A site that mixes greasy and charged side chains poses a double problem: a binder must cover nonpolar surface while leaving nearby charges with partners or with water. This site, on the putrescine-binding periplasmic protein from Hyphomicrobiales, offered such a mixture, mostly along helices.

Target sequence: MKRWLTLATACLFTTAAQAEEKVLYLYSWESYFSAQSIAAFEKETGIKVSYDLFDSNDIVETKMLTGKSGYDLVTVNLSPHFLRQLPVGIWAPLDRARLANLGNLDPAVLARGASVDADNAHNVPWMWGTTGVGYNVEKIKAIMPDAPVDSLRMVFDPAVVEKFASCGVGMLDDAEQVLGLALIYLGLNPDTTDKEELEKAVEVVAKVRPYVRKFHSSSYVNDLADGGLCLAIGFSGDMLIASSRAKEAGKPFTVTYRLAKEGNLVWADVLAIPADAAHPDAAHAFIDFFLRPEIAAVAATETGFSTANKAALALLDETLRTNPDLYPSEADQKRLHLPKALSQKALKIWSQAWDRAKGLR

Starting minibinder, 77 residues: SEEEEAYAEYYYAVELVLAARELIRQARQSPADYSPQIRALIAKIQAYLRESNPSRHQDLRAALRELIAELREILAQ

All structures and binding changes described here were computed from modelled interfaces, and none was measured.

The binder's first helix made most of the contacts, meeting the target's nonpolar Leu65, Val88 and Leu347 and its charged Asp58, Glu61 and Arg84. The third helix reached target Thr62 and Thr66. Each mutant was built on the best design so far and compared with it, and edits always refer to binder residues.

Leu18Phe changed a first-helix leucine that rested against target Leu65, Arg84 and Val88. With this edit in place, the binder was predicted to bind worse. The mutant could not be placed reliably on the target, so its contacts were unknown; the ring may have been too large for the space.

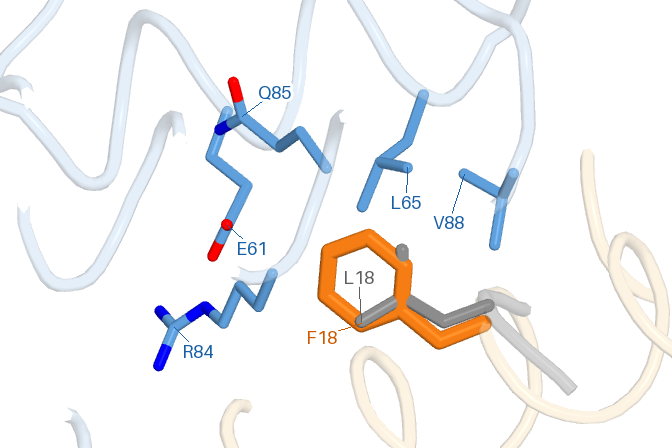
Leu18Phe, with the old side chain in gray, the new one in orange, and target residues including Leu65, Arg84 and Val88 in blue. Each close-up shows one of several predicted models, with close polar atoms joined by dashes; some don't hold up in repeat predictions, and the text doesn't count them.

Tyr10Arg/Leu18Gln replaced the same leucine along with a tyrosine that lay against target Asp58 and hydrogen-bonded to its backbone and to target Glu61. So edited, the binder was expected to bind less strongly. Again no trustworthy arrangement emerged. Either losing the tyrosine's bonds or putting an amide on nonpolar surface could have been responsible.

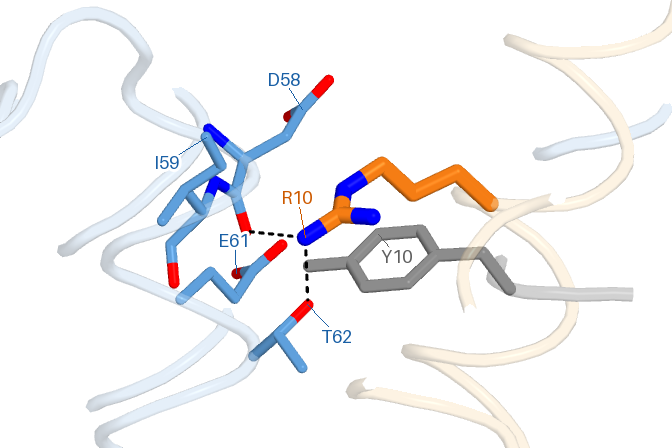
Tyr10Arg beside target Asp58, Glu61 and Thr62.

Tyr11Glu removed a ring that touched target Ser343 and Gln344 and hydrogen-bonded to the backbone of target Leu342. The edit raised predicted affinity and was carried forward. The glutamate formed a salt bridge with target Arg84 and contacted target Leu347, although relief from aromatic bulk may have mattered more than the new charge pair.

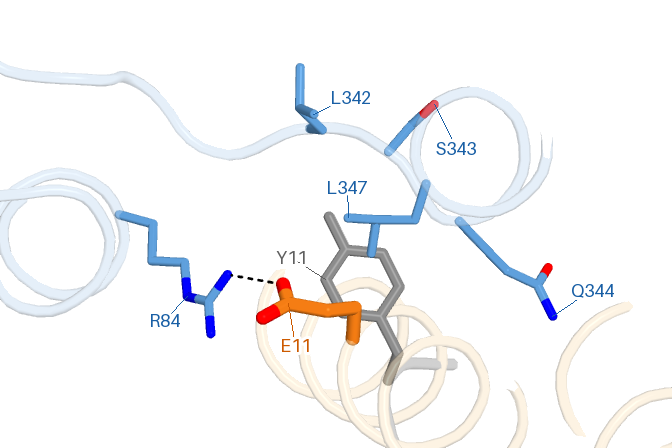
Tyr11Glu among target Arg84, Leu342, Gln344 and Leu347.

Tyr10His altered the tyrosine bonded to target Asp58 and Glu61. With histidine in place, modelled binding was worse. The smaller ring still touched Asp58 but made neither hydrogen bond, probably because it lacked the reach of tyrosine's hydroxyl.

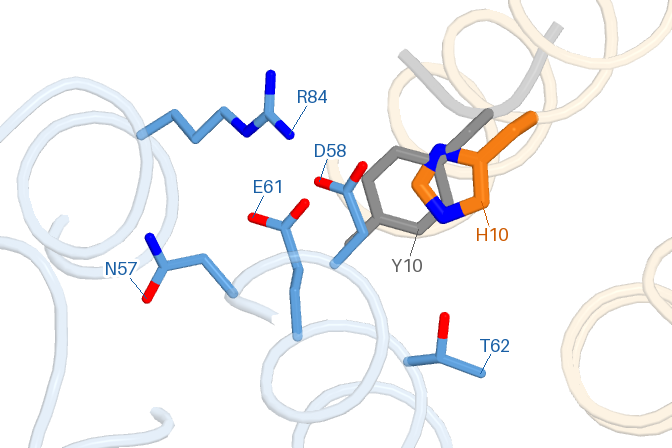
Tyr10His near target Asp58, Glu61 and Arg84.

Tyr12Glu/Arg21Met changed a tyrosine lying on target Gln344 and an arginine that touched target Val88 and hydrogen-bonded to the backbone of target Leu65. Given these edits, the binder was predicted to bind far more strongly, and both were kept. Glu12 still met Gln344, Met21 retained only the Val88 contact, and binder Glu15 gained a hydrogen bond to the Gln344 backbone. That bond, or a better nonpolar match to Val88, may have helped, but neither edit could be credited alone.

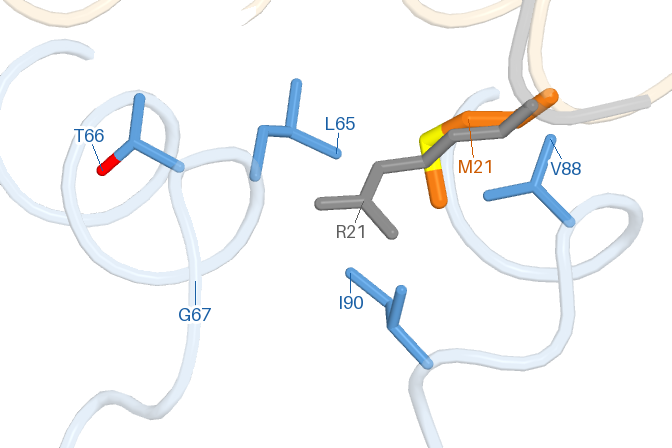
Arg21Met beside target Leu65, Val88 and Ile90.

Glu12Ser/Val14Lys replaced the glutamate on target Gln344 and a valine against target Glu61 and Arg84. The pair lowered predicted affinity sharply. Ser12 only grazed Gln344, while Lys14 formed salt bridges with target Asp58 and Glu61 but sat near the positive Arg84. Binder Tyr10 lost its bond to Glu61, and binder Tyr7 left target Leu347. Repulsion and disturbed neighbors plausibly outweighed the new contacts.

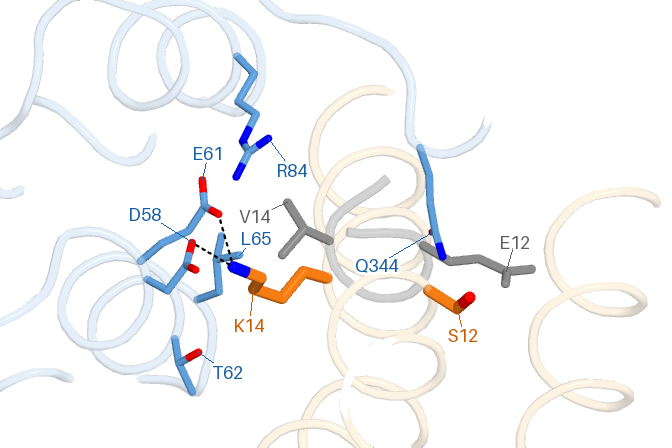
Glu12Ser/Val14Lys with target Asp58, Glu61, Arg84 and Gln344.

Glu4Asn/Glu11Val removed two acids. Binder Glu4 hydrogen-bonded to target Ser351 near the like-charged Asp355; binder Glu11 paired with target Arg84, lay near Asp58, and touched Gln344 and Leu347. With both edits in place, computed binding was about the same, and neither was kept. Asn4 touched Ser351, and Val11 held Gln344 and Leu347. Shedding repulsions may have offset the lost bonds.

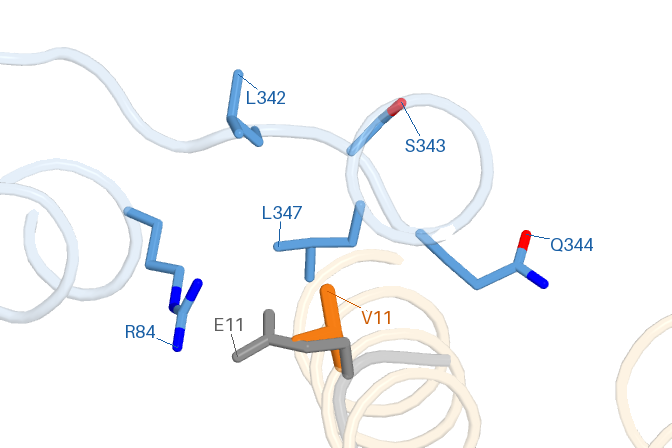
Glu11Val among target Arg84, Gln344 and Leu347.

Ala8Phe enlarged a first-helix residue that scarcely reached target Gln344. Edited this way, the binder was expected to bind more strongly, and it became the best design so far. The ring lay against target Leu347 and Lys348, probably covering hydrocarbon surface beyond the reach of a methyl group.

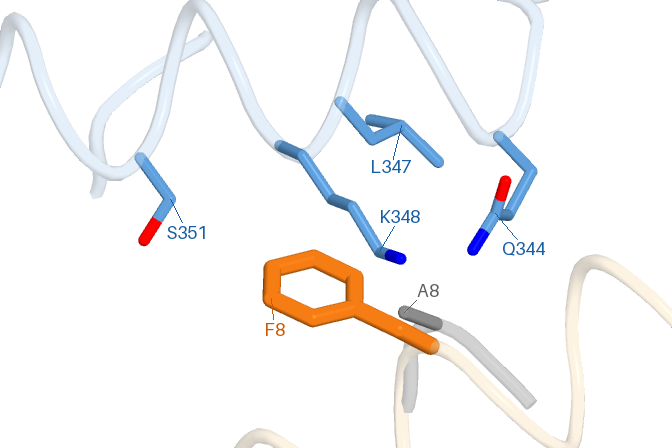
Ala8Phe beside target Gln344, Leu347 and Lys348.

Glu11Ile exchanged the glutamate that paired with target Arg84 and sat near target Asp58. The edit left predicted affinity about unchanged and was not adopted. Isoleucine kept the contacts with target Gln344 and Leu347 without either charge interaction, suggesting that the salt bridge was dispensable.

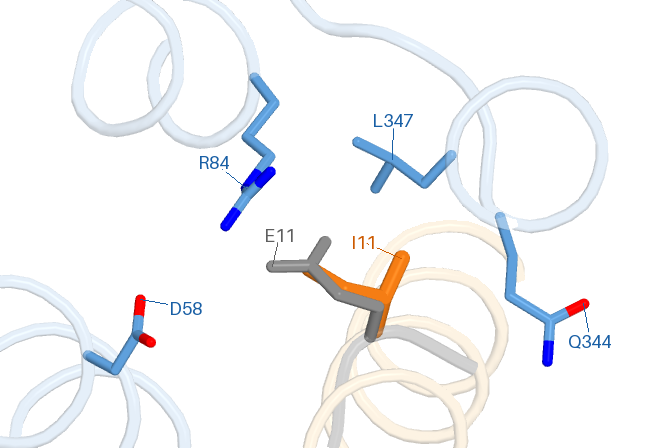
Glu11Ile with target Asp58, Arg84, Gln344 and Leu347.

Arg25Asn/Ala63Lys changed a first-helix arginine on target Val88 and a third-helix alanine on target Thr66. With the pair in place, predicted binding was better, and both were carried forward. Asn25 only brushed target Pro87 and Val88, Lys63 stayed on Thr66, and binder Val14 gained target Leu65, while binder Asp59 and Leu60 left Thr66. These contacts did not clearly explain the gain.

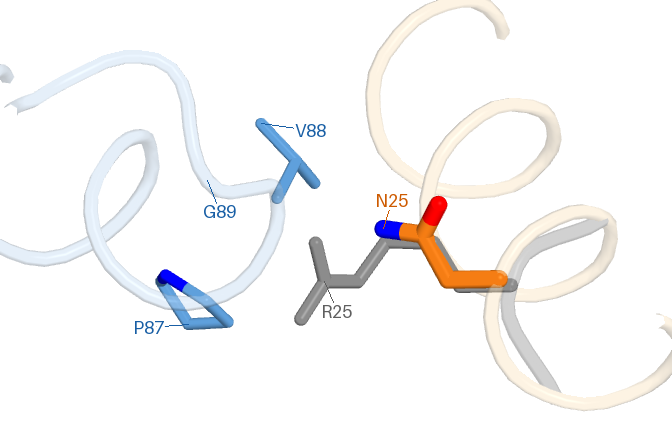
Arg25Asn near target Pro87, Val88 and Gly89.

Tyr10Phe/Glu15Lys removed the hydroxyl bonded to target Asp58 and Glu61, and replaced a glutamate that touched target Ser343 and bonded to the Gln344 backbone. So changed, the binder was predicted to bind less strongly. Phe10 merely rested on Asp58, and Lys15 found no lasting partner. Lost hydrogen bonds at either position were a likely cause.

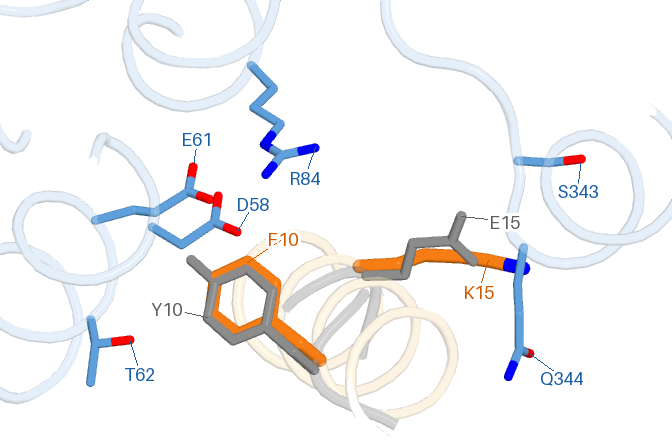
Tyr10Phe/Glu15Lys with target Asp58, Glu61, Ser343 and Gln344.

Glu11Phe put a ring in place of the glutamate bridged to target Arg84. This edit lowered computed affinity, although the phenylalanine touched target Arg84, Ser343, Gln344 and Leu347. Isoleucine had given up the same bridge without penalty, and tyrosine had also trailed glutamate, so aromatic bulk seemed the likelier problem.

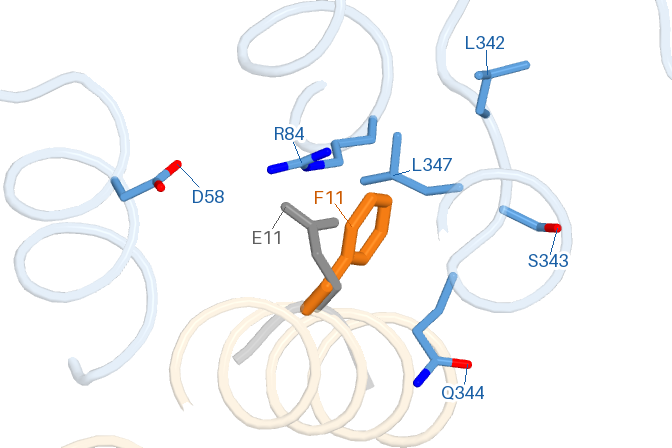
Glu11Phe among target Arg84, Ser343, Gln344 and Leu347.

Glu12Ala shortened the glutamate lying on target Gln344. With alanine in place, modelled binding was about the same, and glutamate stayed. Alanine still touched Gln344, which gained a hydrogen bond with the backbone of binder Phe8. Position 12 apparently did not need a charge.

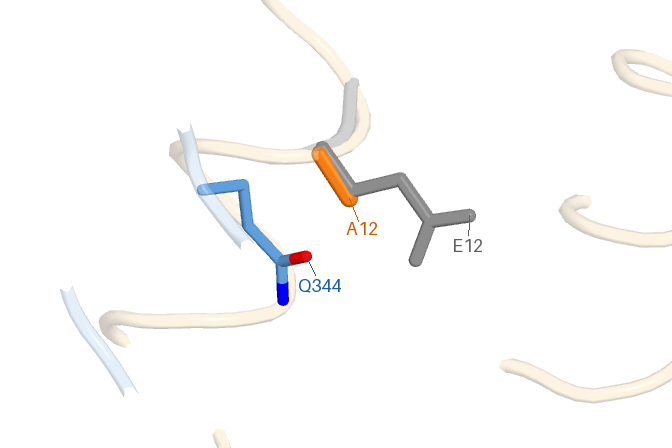
Glu12Ala beside target Gln344.

Val17Ile/Glu22Ala changed a valine on target Leu65 and a glutamate that skimmed target Pro87 and Val88. After these edits, the binder was expected to bind about as strongly, and neither was kept. Ile17 stayed on Leu65 and Ala22 hardly reached Val88, so the interface probably changed little.

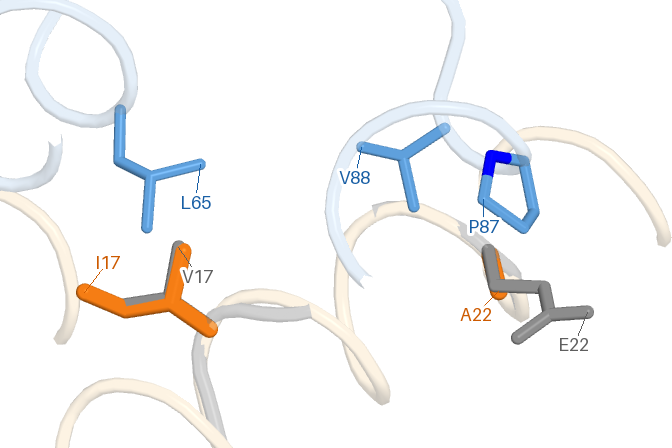
Val17Ile/Glu22Ala with target Leu65, Pro87 and Val88.

Leu60Tyr replaced a third-helix leucine resting on target Thr62. The edit kept predicted affinity roughly level and was set aside. Tyrosine hydrogen-bonded to Thr62 and reached target Leu65 and Thr66, but binder Val14 and Val17 both lost Leu65, suggesting a trade of old contacts for new.

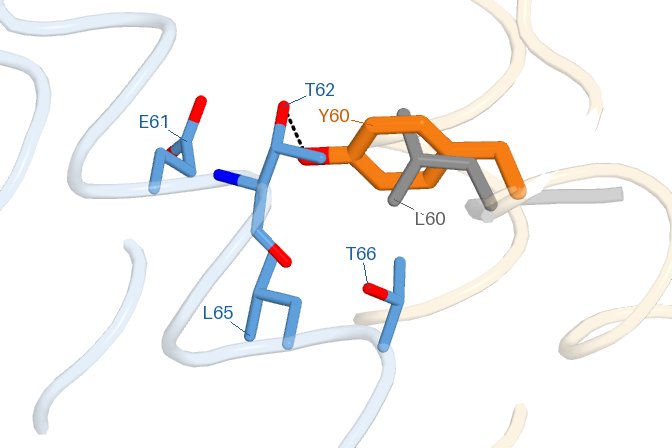
Leu60Tyr near target Thr62, Leu65 and Thr66.

Glu22Ile changed the glutamate at the fringe of target Pro87 and Val88. With this edit in place, computed binding was about the same, and it was not retained. Isoleucine settled against Val88, perhaps too near the exposed edge to add much.

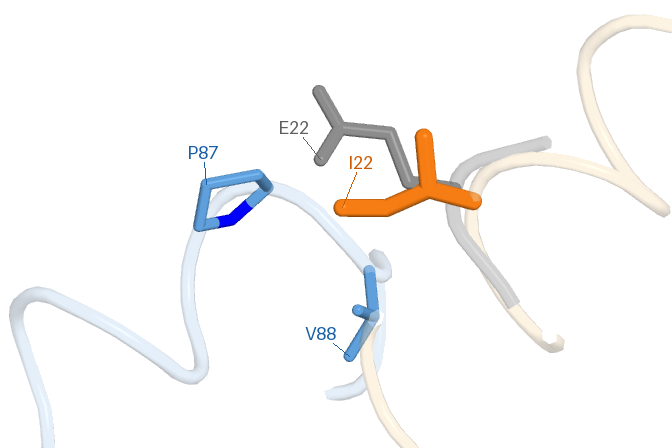
Glu22Ile beside target Pro87 and Val88.

The best design overall carried Ala8Phe/Tyr11Glu/Tyr12Glu/Arg21Met/Arg25Asn/Ala63Lys. It was predicted to bind far better than the start, with a confidently modelled interface.

Final sequence: SEEEEAYFEYEEAVELVLAAMELINQARQSPADYSPQIRALIAKIQAYLRESNPSRHQDLRAKLRELIAELREILAQ

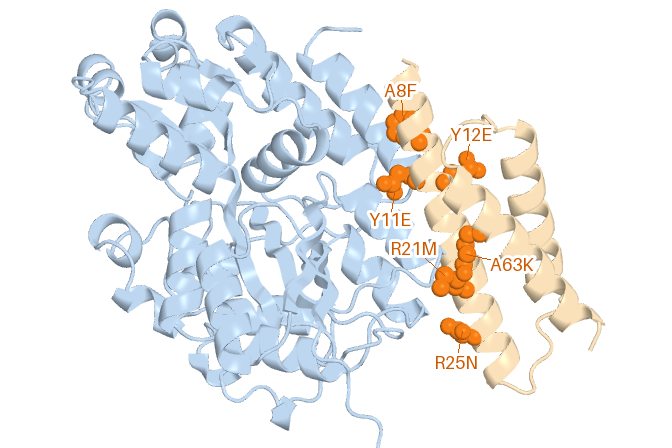
The whole final complex, with the target in pale blue, the binder in pale orange, and side chains that differ from the start as orange spheres.

Against this target, the predictions favored an interface carried by the binder's first helix. They favored phenylalanine at position 8 against target Leu347 and Lys348, tyrosine at 10 bonding to target Asp58 and Glu61, and leucine at 18 against target Leu65, Arg84 and Val88. Binder position 11 accepted glutamate or a branched aliphatic residue. Valine at 14, glutamate at 15 and methionine at 21 were supported only by paired edits, as were asparagine at 25 and lysine at 63. Binder positions 12, 17, 22 and 60 tolerated some variation.

The predictions disfavored aromatic rings at binder position 11, phenylalanine at 18, and loss of the hydrogen bonds at 10; less certainly, they also disfavored lysine at 14 or 15. They rewarded covering fresh nonpolar surface, as at position 8, more than adding contacts that displaced existing ones.